The target is the Death on curing protein (Doc toxin) from Sphingomonas.

Target sequence: MKQLRWSRDARSDMSAIDAYYRPRNIPFAQRVLAQAVAAGRMLQQHPQAGQMIDDEGLRKWRVARTPYILLYRDTGTLLHIVRVMHAAQDWQSELP

Starting nanobody, numbered sequentially along the chain: QVQLQESGGGLVQPGGSLRLSCAASGSVSDLLNMGWYRQDPGKGRELVALIDIVGKPTYAGSVKGRFTISRDNAKNTVYLEMSSLKPEDTAVYYCNALLLISEDEAQIFWGQGTQVTVSS

Predicted starting complex, target first:
């Protein structure tokens, strides 16, 4: 079975999302985090579901009922979540 | 798989200070944010302070300037330095930790709670 891994940057993204929303809107914070994890699990089963956005296999997937996207790669043995970013952000300028 | 153990609660006079500690053990590689909540009888738990994975704190307005949260990632421990304590700070204080669990949920773990009593 393909492994699901959240990058250091993706973990930081999730950490920041939680820290921002938990004091402001607890149900929203919980929904974003739960939906992001669920999306990662779905992509583990369906790694080609997201739209390819570069020549190097990076894909994006909208996290349901949230304004966030997952940026990820399928390396064959690994479903690697690279970032969790707000869909309105200029995520291309945030990529290495 | 994460267990949280609080310490440092107790009885203190108004204006006094306490330091709470909470050590996480188990599968600590999945830890993201850690924090402190408190609960008055008959109310839900309210946020006191939260510290994110890079060490940036967030405080409730009622404790800002008096409490300081910090974390030691090498020891997987979060601290709450409480100063200028008031009777209104009397509560059970709970440590919490956010885990990024696979499957379809992120999970918040809670400690057993430690009593802080501010009374003359």
């Amino acid at each position: 079975m393909k492994q699901l891994r959240w990058s250091r940057d993706a973990r930081s993204d999730m950490s920041a999302i939680d820290a921002y929303y938990r004091p402001r809107n607890i149900p929203f914070a919980q929904r974003v985090l739960a939906q992001a994890v669920a999306a990662g699990r779905m992509l583990q089963q369906h790694p080609q579901a997201g739209q390819m956005i570069d020549d190097e296999g990076l894909r994006k997937w909208r996290v349901a009922r949230t304004p966030y996207i997952l940026l990820y790669r399928d390396t064959g043995t690994l479903l690697h979540i690279v970032r969790v970013m707000h869909a309105a952000q200029d995520w291309q300028s945030e990529l290495p | 798989q994460v267990q949280l153990q609080e310490s440092g609660g107790g009885l203190v006079q108004p204006g006094g200070s306490l330091r709470l500690s909470c050590a996480a053990s188990g599968s600590v590689s999945d830890l993201l944010n850690m924090g402190w909540y408190r609960q008055d009888p008959g109310k839900g738990r309210e946020l006191v302070a939260l510290i994110d994975i890079v060490g940036k704190p967030t405080y409730a307005g009622s404790v800002k300037g008096r409490f300081t949260i910090s974390r030691d990632n090498a020891k997987n421990t979060v601290y709450l330095e409480m100063s200028s304590l008031k009777p209104e700070d009397t509560a059970v204080y709970y440590c919490n930790a956010l885990l990024l669990i696979s499957e379809d949920e992120a999970q918040i773990f809670w400690g057993q709670g430690t009593q802080v009593t501010v009374s003359s």

Every structure here is predicted, and every binding outcome is computed from those models rather than measured.

## Trial 1: positions 32 and 98

The binder's leucine 32 in CDR1 and leucine 98 in CDR3 both go to tyrosine. Leu32 rests against target Arg11, and Leu98 against target Asp18 and Leu33. Within the binder, this change sharply decreases predicted affinity, so the starting design remains the parent. No reliable bound arrangement emerges. Crowding by the rings is plausible, but neither edit can be singled out.

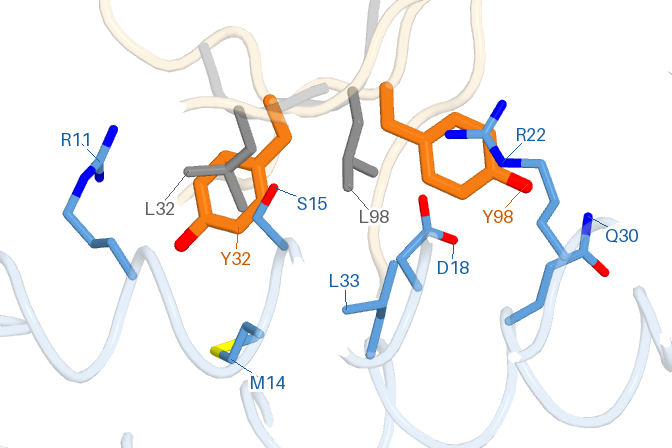
Leucines 32 and 98 to tyrosine near target Arg11, Asp18 and Leu33, with old side chains gray, new ones orange and target residues blue. Each close-up shows one of several predicted models, with close polar atoms joined by dashes; the discussion ignores those that don't recur across predictions.

## Trial 2: position 52

Aspartate 52 to tyrosine replaces a CDR2 residue that only grazes target Ser15 and Ala19. Predicted consequence: greatly weakened binding. The variant cannot be placed with confidence, perhaps because this light contact leaves too little room for a ring.

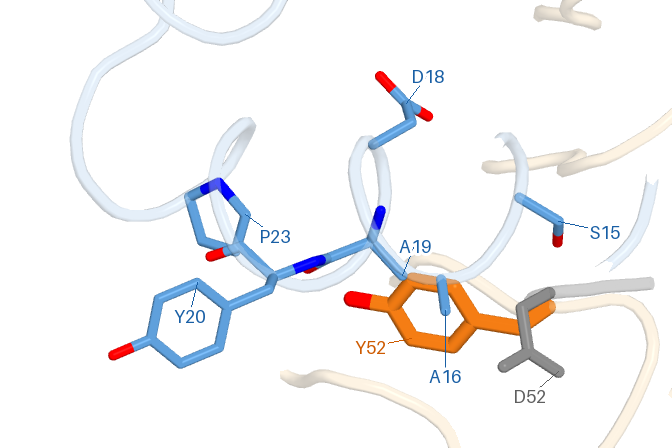
Aspartate 52 to tyrosine, overlaid on the parent's pose near target Ser15 and Ala19.

## Trial 3: position 30

Aspartate 30 to glutamate lengthens a CDR1 side chain that just brushes target Arg11. So here's the deal with this variant: it is predicted to bind better, and it becomes the parent.

Glu30 forms a salt bridge with Arg11, probably helped by its extra methylene. Elsewhere, binder Tyr37 meets target Ile26, binder Gln107 meets target Val37, and binder Ser102 gains a backbone hydrogen bond to target Arg41, so the benefit may extend beyond the charge pair.

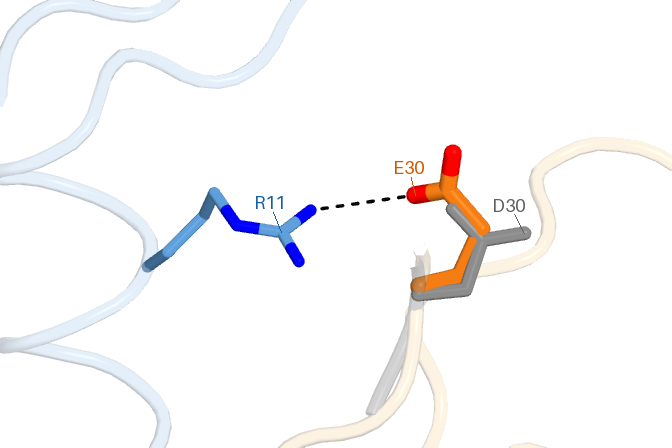
Aspartate 30 to glutamate beside target Arg11.

## Trial 4: positions 33 and 98

The edits are asparagine 33 to serine and leucine 98 to alanine. Asn33, in CDR1, lies against target Ser15 and hydrogen bonds to its backbone, its side chain and target Asp18. Leu98 contacts target Asp18 and Leu33. Together, the edits decrease the binder's modelled affinity.

The binder shifts, with Ser33 bonding to target Asp18 and Arg22 and Ala98 making only faint contact. Binder Leu100 also loses target Trp6. The smaller side chains may let the binder settle into a poorer position.

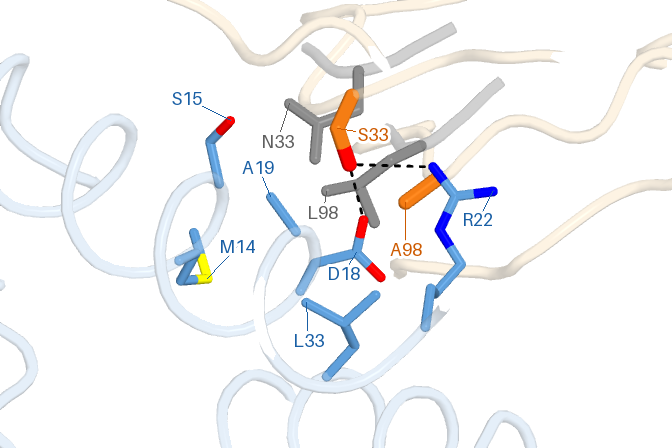
Asparagine 33 to serine and leucine 98 to alanine near target Ser15, Asp18, Arg22 and Leu33.

## Trial 5: positions 50 and 100

Leucine 50 to tyrosine comes with leucine 100 to arginine. Leu50, in CDR2, covers target Ala19 and Arg22, while Leu100, in CDR3, nestles among target Trp6, Arg11 and Met14. The computed consequence is much weaker binding, with no dependable complex to inspect. Either extra bulk at 50 or a positive charge near target Arg11 could contribute.

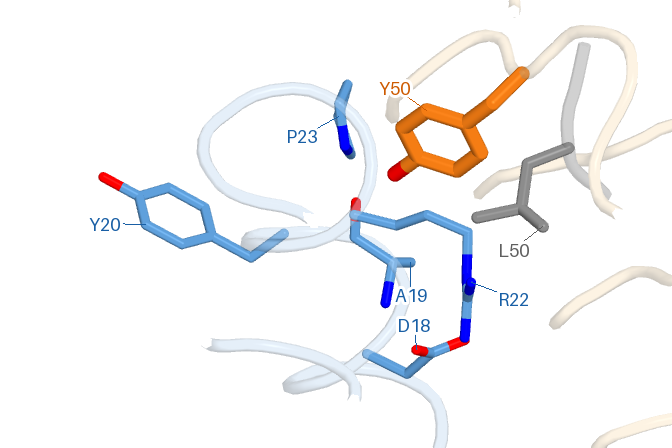
Leucine 50 to tyrosine near target Ala19, Arg22 and Pro23.

## Trial 6: position 50

Leucine 50 to aspartate puts an acid where the binder touches target Ala19 and Arg22. This variant is expected to bind far worse, and its placement is uncertain. A nearby arginine does not guarantee a useful salt bridge: aspartate likely gives up nonpolar packing and is costly to remove from water.

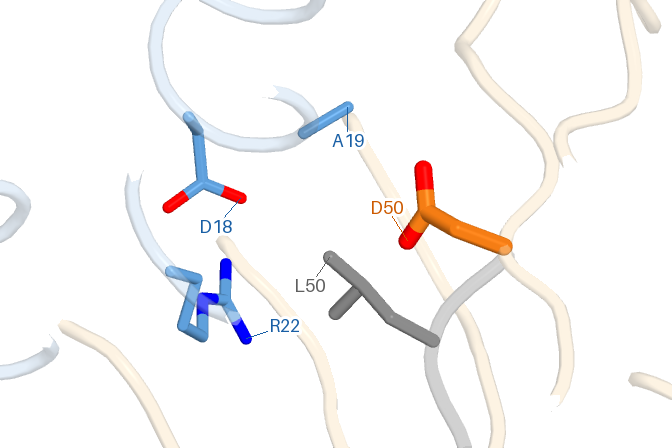
Leucine 50 to aspartate near target Asp18, Ala19 and Arg22.

## Trial 7: position 98

Leucine 98 to histidine changes the binder side chain lying against target Asp18 and Leu33. The edit greatly decreases predicted affinity.

His98 keeps both contacts and even hydrogen bonds to Asp18. However, packing disappears between binder Leu32 and target Arg11, binder Gln107 and target Val37, and binder Ile108 and target Arg22. Accommodating the polar ring seems to cost more than the new bond returns.

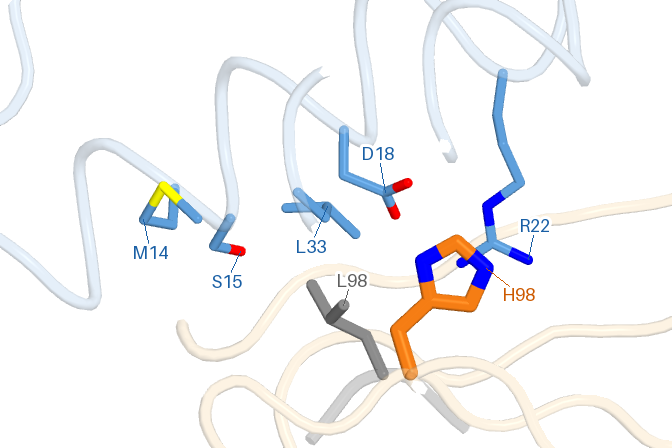
Leucine 98 to histidine near target Asp18 and Leu33.

## Trial 8: position 33

Asparagine 33 to aspartate keeps the shape of the binder residue that hydrogen bonds to target Ser15 and Asp18. Modelled consequence: severely weakened binding. There is no trustworthy pose, but chemistry suggests a reason. Aspartate lacks the amide's hydrogen bond donor and brings a negative charge up to Asp18.

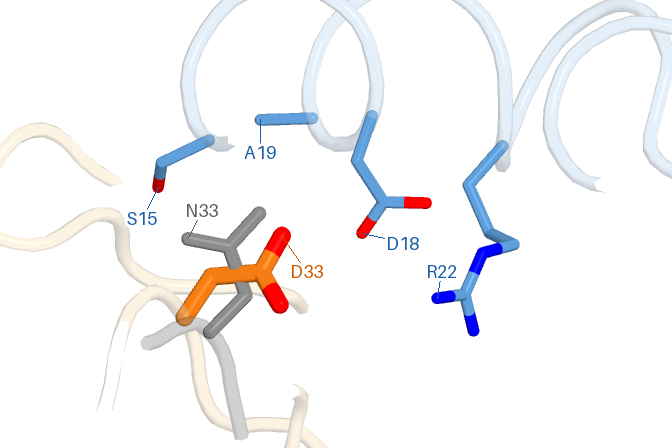
Asparagine 33 to aspartate near target Ser15 and Asp18.

## Trial 9: positions 33 and 107

This trial pairs asparagine 33 to histidine with glutamine 107 to valine. Asn33 bonds to target Ser15 and Asp18, and Gln107, in CDR3, leans on target Leu33 and Val37. Here's the deal with the pair: it is predicted to bind worse.

His33 keeps a hydrogen bond to Ser15 but none to Asp18, and Val107 finds no lasting contact. The binder moves, its Ile53 leaving target Ser15 and its Asp52 engaging target Ser12. Either edit could drive that shift.

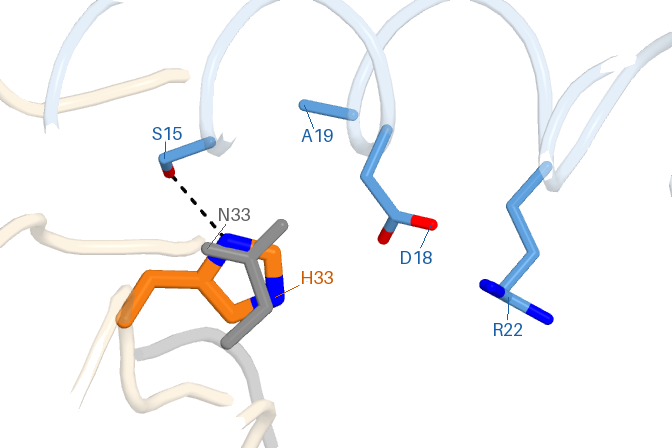
Asparagine 33 to histidine near target Ser15 and Asp18.

## Trial 10: positions 100 and 108

In CDR3, leucine 100 goes to glutamate and isoleucine 108 to valine. Leu100 touches target Trp6, Arg11 and Met14, and Ile108 touches target Arg22 and Gln30. The change steeply lowers the binder's computed affinity and leaves no convincing complex. A carboxylate against Trp6 and Met14 is a likely problem, though trimming residue 108 may also matter.

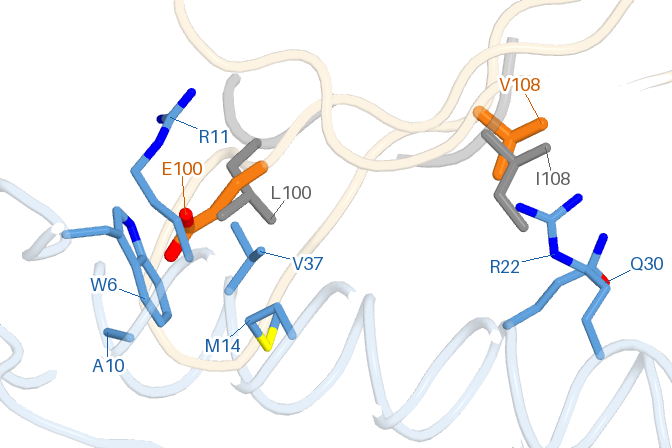
Leucine 100 to glutamate and isoleucine 108 to valine, overlaid on the parent's pose near target Trp6, Met14, Arg22 and Gln30.

## Trial 11: position 33

Asparagine 33 to glycine removes the binder side chain linking target Ser15 and Asp18. Expected consequence: much weaker binding. Gly33 offers only a backbone hydrogen bond to target Arg22, and binder Leu100 loses target Trp6. New contacts, including binder Trp110 against target Ile26, apparently cannot replace the amide's bonds.

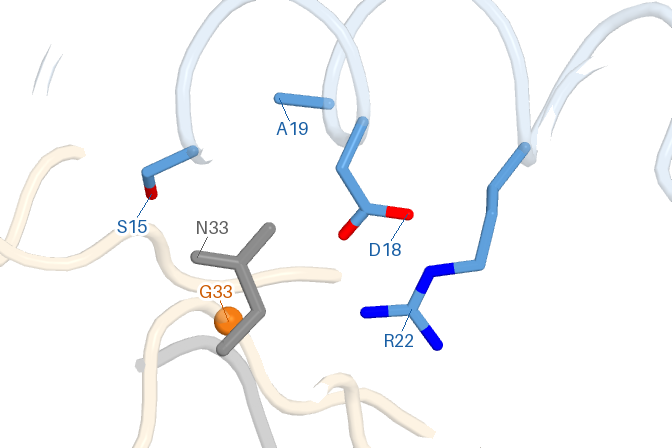
Asparagine 33 to glycine near target Ser15, Asp18 and Arg22.

## Trial 12: position 50

Leucine 50 to tyrosine now appears alone, at the binder's contact with target Ala19 and Arg22. The variant is predicted to bind far worse, with no reliable placement. This edit is therefore damaging even without the arginine of trial 5, probably because the ring is too large for the space.

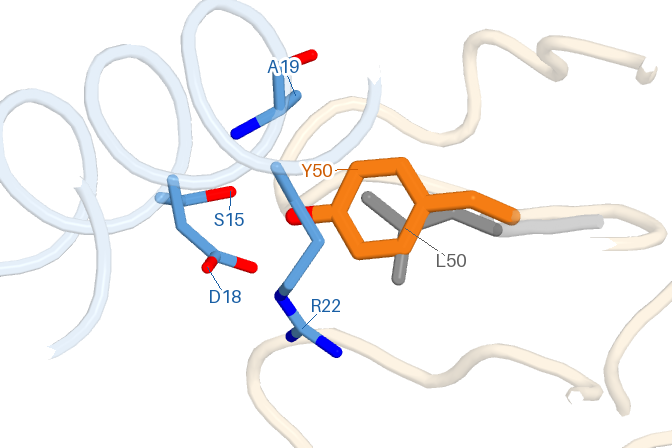
Leucine 50 to tyrosine, overlaid on the parent's pose near target Ala19 and Arg22.

## Trial 13: positions 104 and 108

The CDR3 edits are aspartate 104 to methionine and isoleucine 108 to leucine. Asp104 hydrogen bonds through its backbone to target Arg41, and Ile108 sits against target Arg22 and Gln30. Within the binder, this change increases predicted affinity, and both edits pass into the new parent.

Met104 keeps the backbone bond and adds packing against Arg41, while Leu108 retains the same partners. Binder Glu103 now touches Arg5 and hydrogen bonds with Trp6 on the target's strand, although binder Glu30 loses its salt bridge. A better-seated CDR3 may explain the gain, but the edits share the credit.

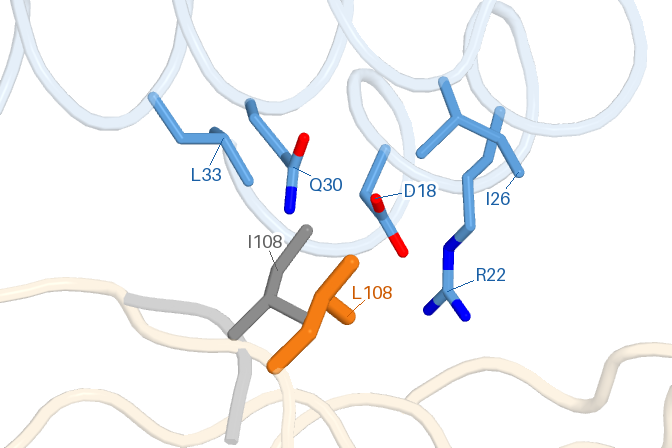
Isoleucine 108 to leucine near target Arg22 and Gln30.

## Trial 14: positions 54 and 104

Valine 54 to glutamine accompanies methionine 104 to aspartate. Val54, in CDR2, skims target Ser12, and Met104 lies along target Arg41 and bonds to it through the backbone. Predicted consequence: greatly weakened binding.

Gln54 gains a hydrogen bond to Ser12, but Asp104 hardly reaches the target, and binder Glu103 loses its strand contacts. This suggests methionine helps seat the loop, though the edit at 54 prevents a clean test.

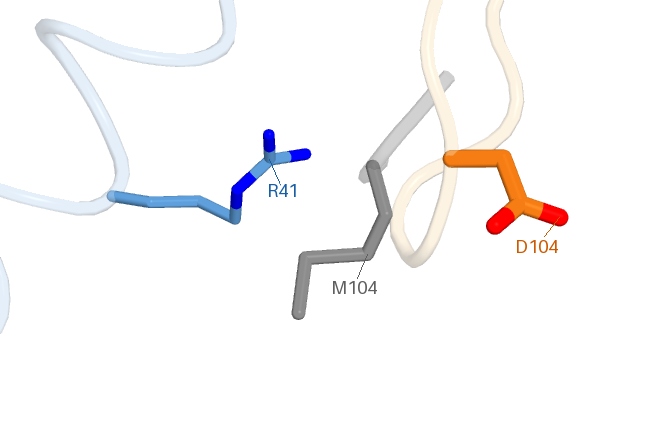
Methionine 104 to aspartate beside target Arg41, with the parent overlaid on the variant's pose.

## Trial 15: positions 33 and 50

Asparagine 33 to tyrosine alters the binder's link to target Ser15 and Asp18, and leucine 50 to glutamine its contact with target Ala19 and Arg22. So here's the deal: modelled binding is far worse. No credible pose is available, so the contacts cannot say why, but both positions have already proved sensitive on their own.

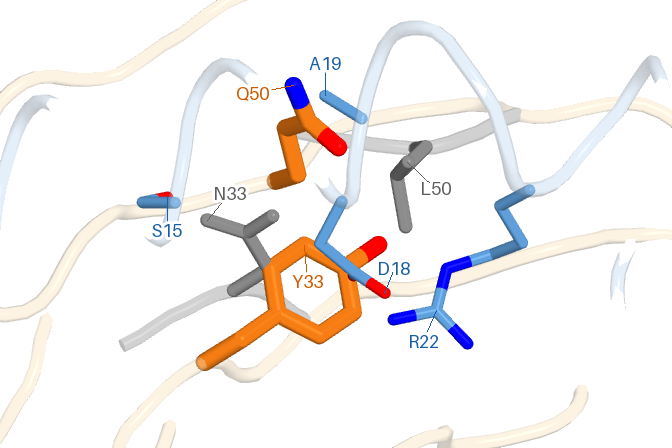
Asparagine 33 to tyrosine and leucine 50 to glutamine near target Ser15, Asp18, Ala19 and Arg22.

## Trial 16: positions 30 and 106

The edits are glutamate 30 to aspartate and alanine 106 to isoleucine. In this parent, Glu30 has no consistent target partner, and Ala106, in CDR3, only brushes target Leu33 and Val37. The change increases the binder's computed affinity, and both edits carry forward.

Ile106 fits against Leu33 and Val37, binder Met104 also reaches target Leu4, and Asp30 remains unengaged. Fuller coverage of this hydrophobic patch is the likely reason, although isoleucine is not tested alone.

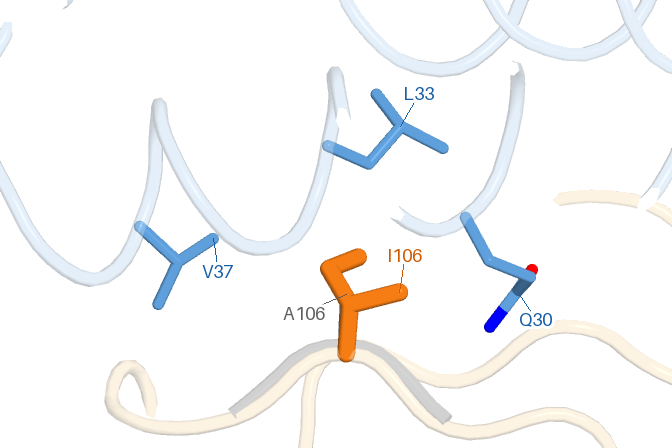
Alanine 106 to isoleucine near target Gln30, Leu33 and Val37.

## Trial 17: positions 32 and 108

Leucine 32 to lysine comes with leucine 108 to glutamate. Binder Leu32 rests on target Arg11, and binder Leu108 on target Arg22 and Gln30. Expected consequence: weakened binding, so the parent stays.

Glu108 forms a salt bridge with Arg22 and a hydrogen bond to Gln30, and binder Asp30 pairs with Arg11. Yet Lys32 has no stable contact, binder Asn96 loses its bond to Arg22, and binder Tyr37 leaves target Ile26. The new charge pairs apparently fail to repay those losses.

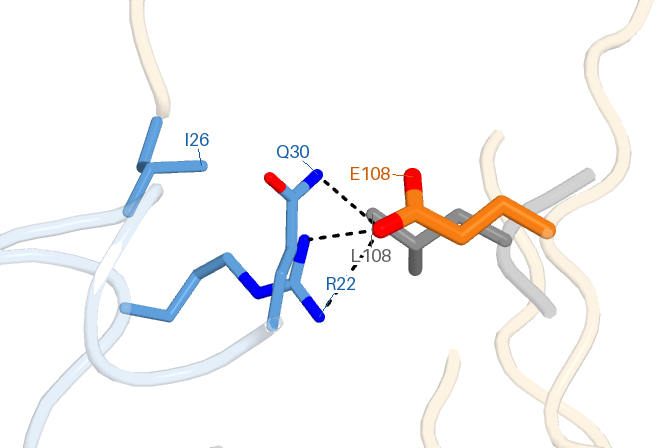
Leucine 108 to glutamate near target Arg22, Ile26 and Gln30.

## The design and the target's preferences

The best design comes from trial 16: QVQLQESGGGLVQPGGSLRLSCAASGSVSDLLNMGWYRQDPGKGRELVALIDIVGKPTYAGSVKGRFTISRDNAKNTVYLEMSSLKPEDTAVYYCNALLLISEMEIQLFWGQGTQVTVSS

It differs from the start by aspartate 104 to methionine, alanine 106 to isoleucine and isoleucine 108 to leucine, with position 30 back at aspartate. Its interface is confidently modelled, and its predicted binding is far better than the starting design's.

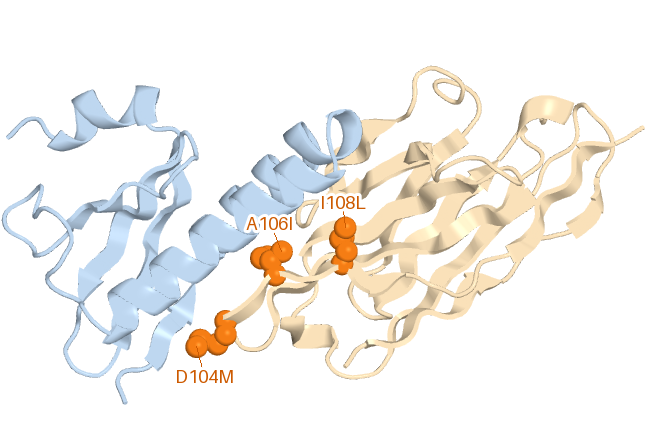
The whole final complex, with the target pale blue, the binder pale orange and side chains that differ from the start as orange spheres.

The predictions favor asparagine at binder position 33, bonding to Ser15 and Asp18 on the target's helix. Around it they favor aliphatic binder residues: Leu50 against target Ala19 and Arg22, Leu98 against target Asp18 and Leu33, and, on evidence from paired edits only, Leu32 against target Arg11 and Leu100 against target Trp6. Binder Tyr37, Leu47, Ile53 and Asn96 also contact the target but are never varied.

The modelled gains lie in CDR3, with hydrophobic side chains of good reach: Met104 against target Leu4 and Arg41, Ile106 against target Leu33 and Val37, and Leu108 against target Arg22 and Gln30. With these in place, binder Glu103 holds the target's strand and forms a salt bridge with target Arg11, while glutamate at binder position 30 appears dispensable.

The predictions argue against replacing binder Asn33, putting tyrosine at 50 or 52, or trading the interface leucines for polar or charged residues, even when the trade adds a hydrogen bond or salt bridge.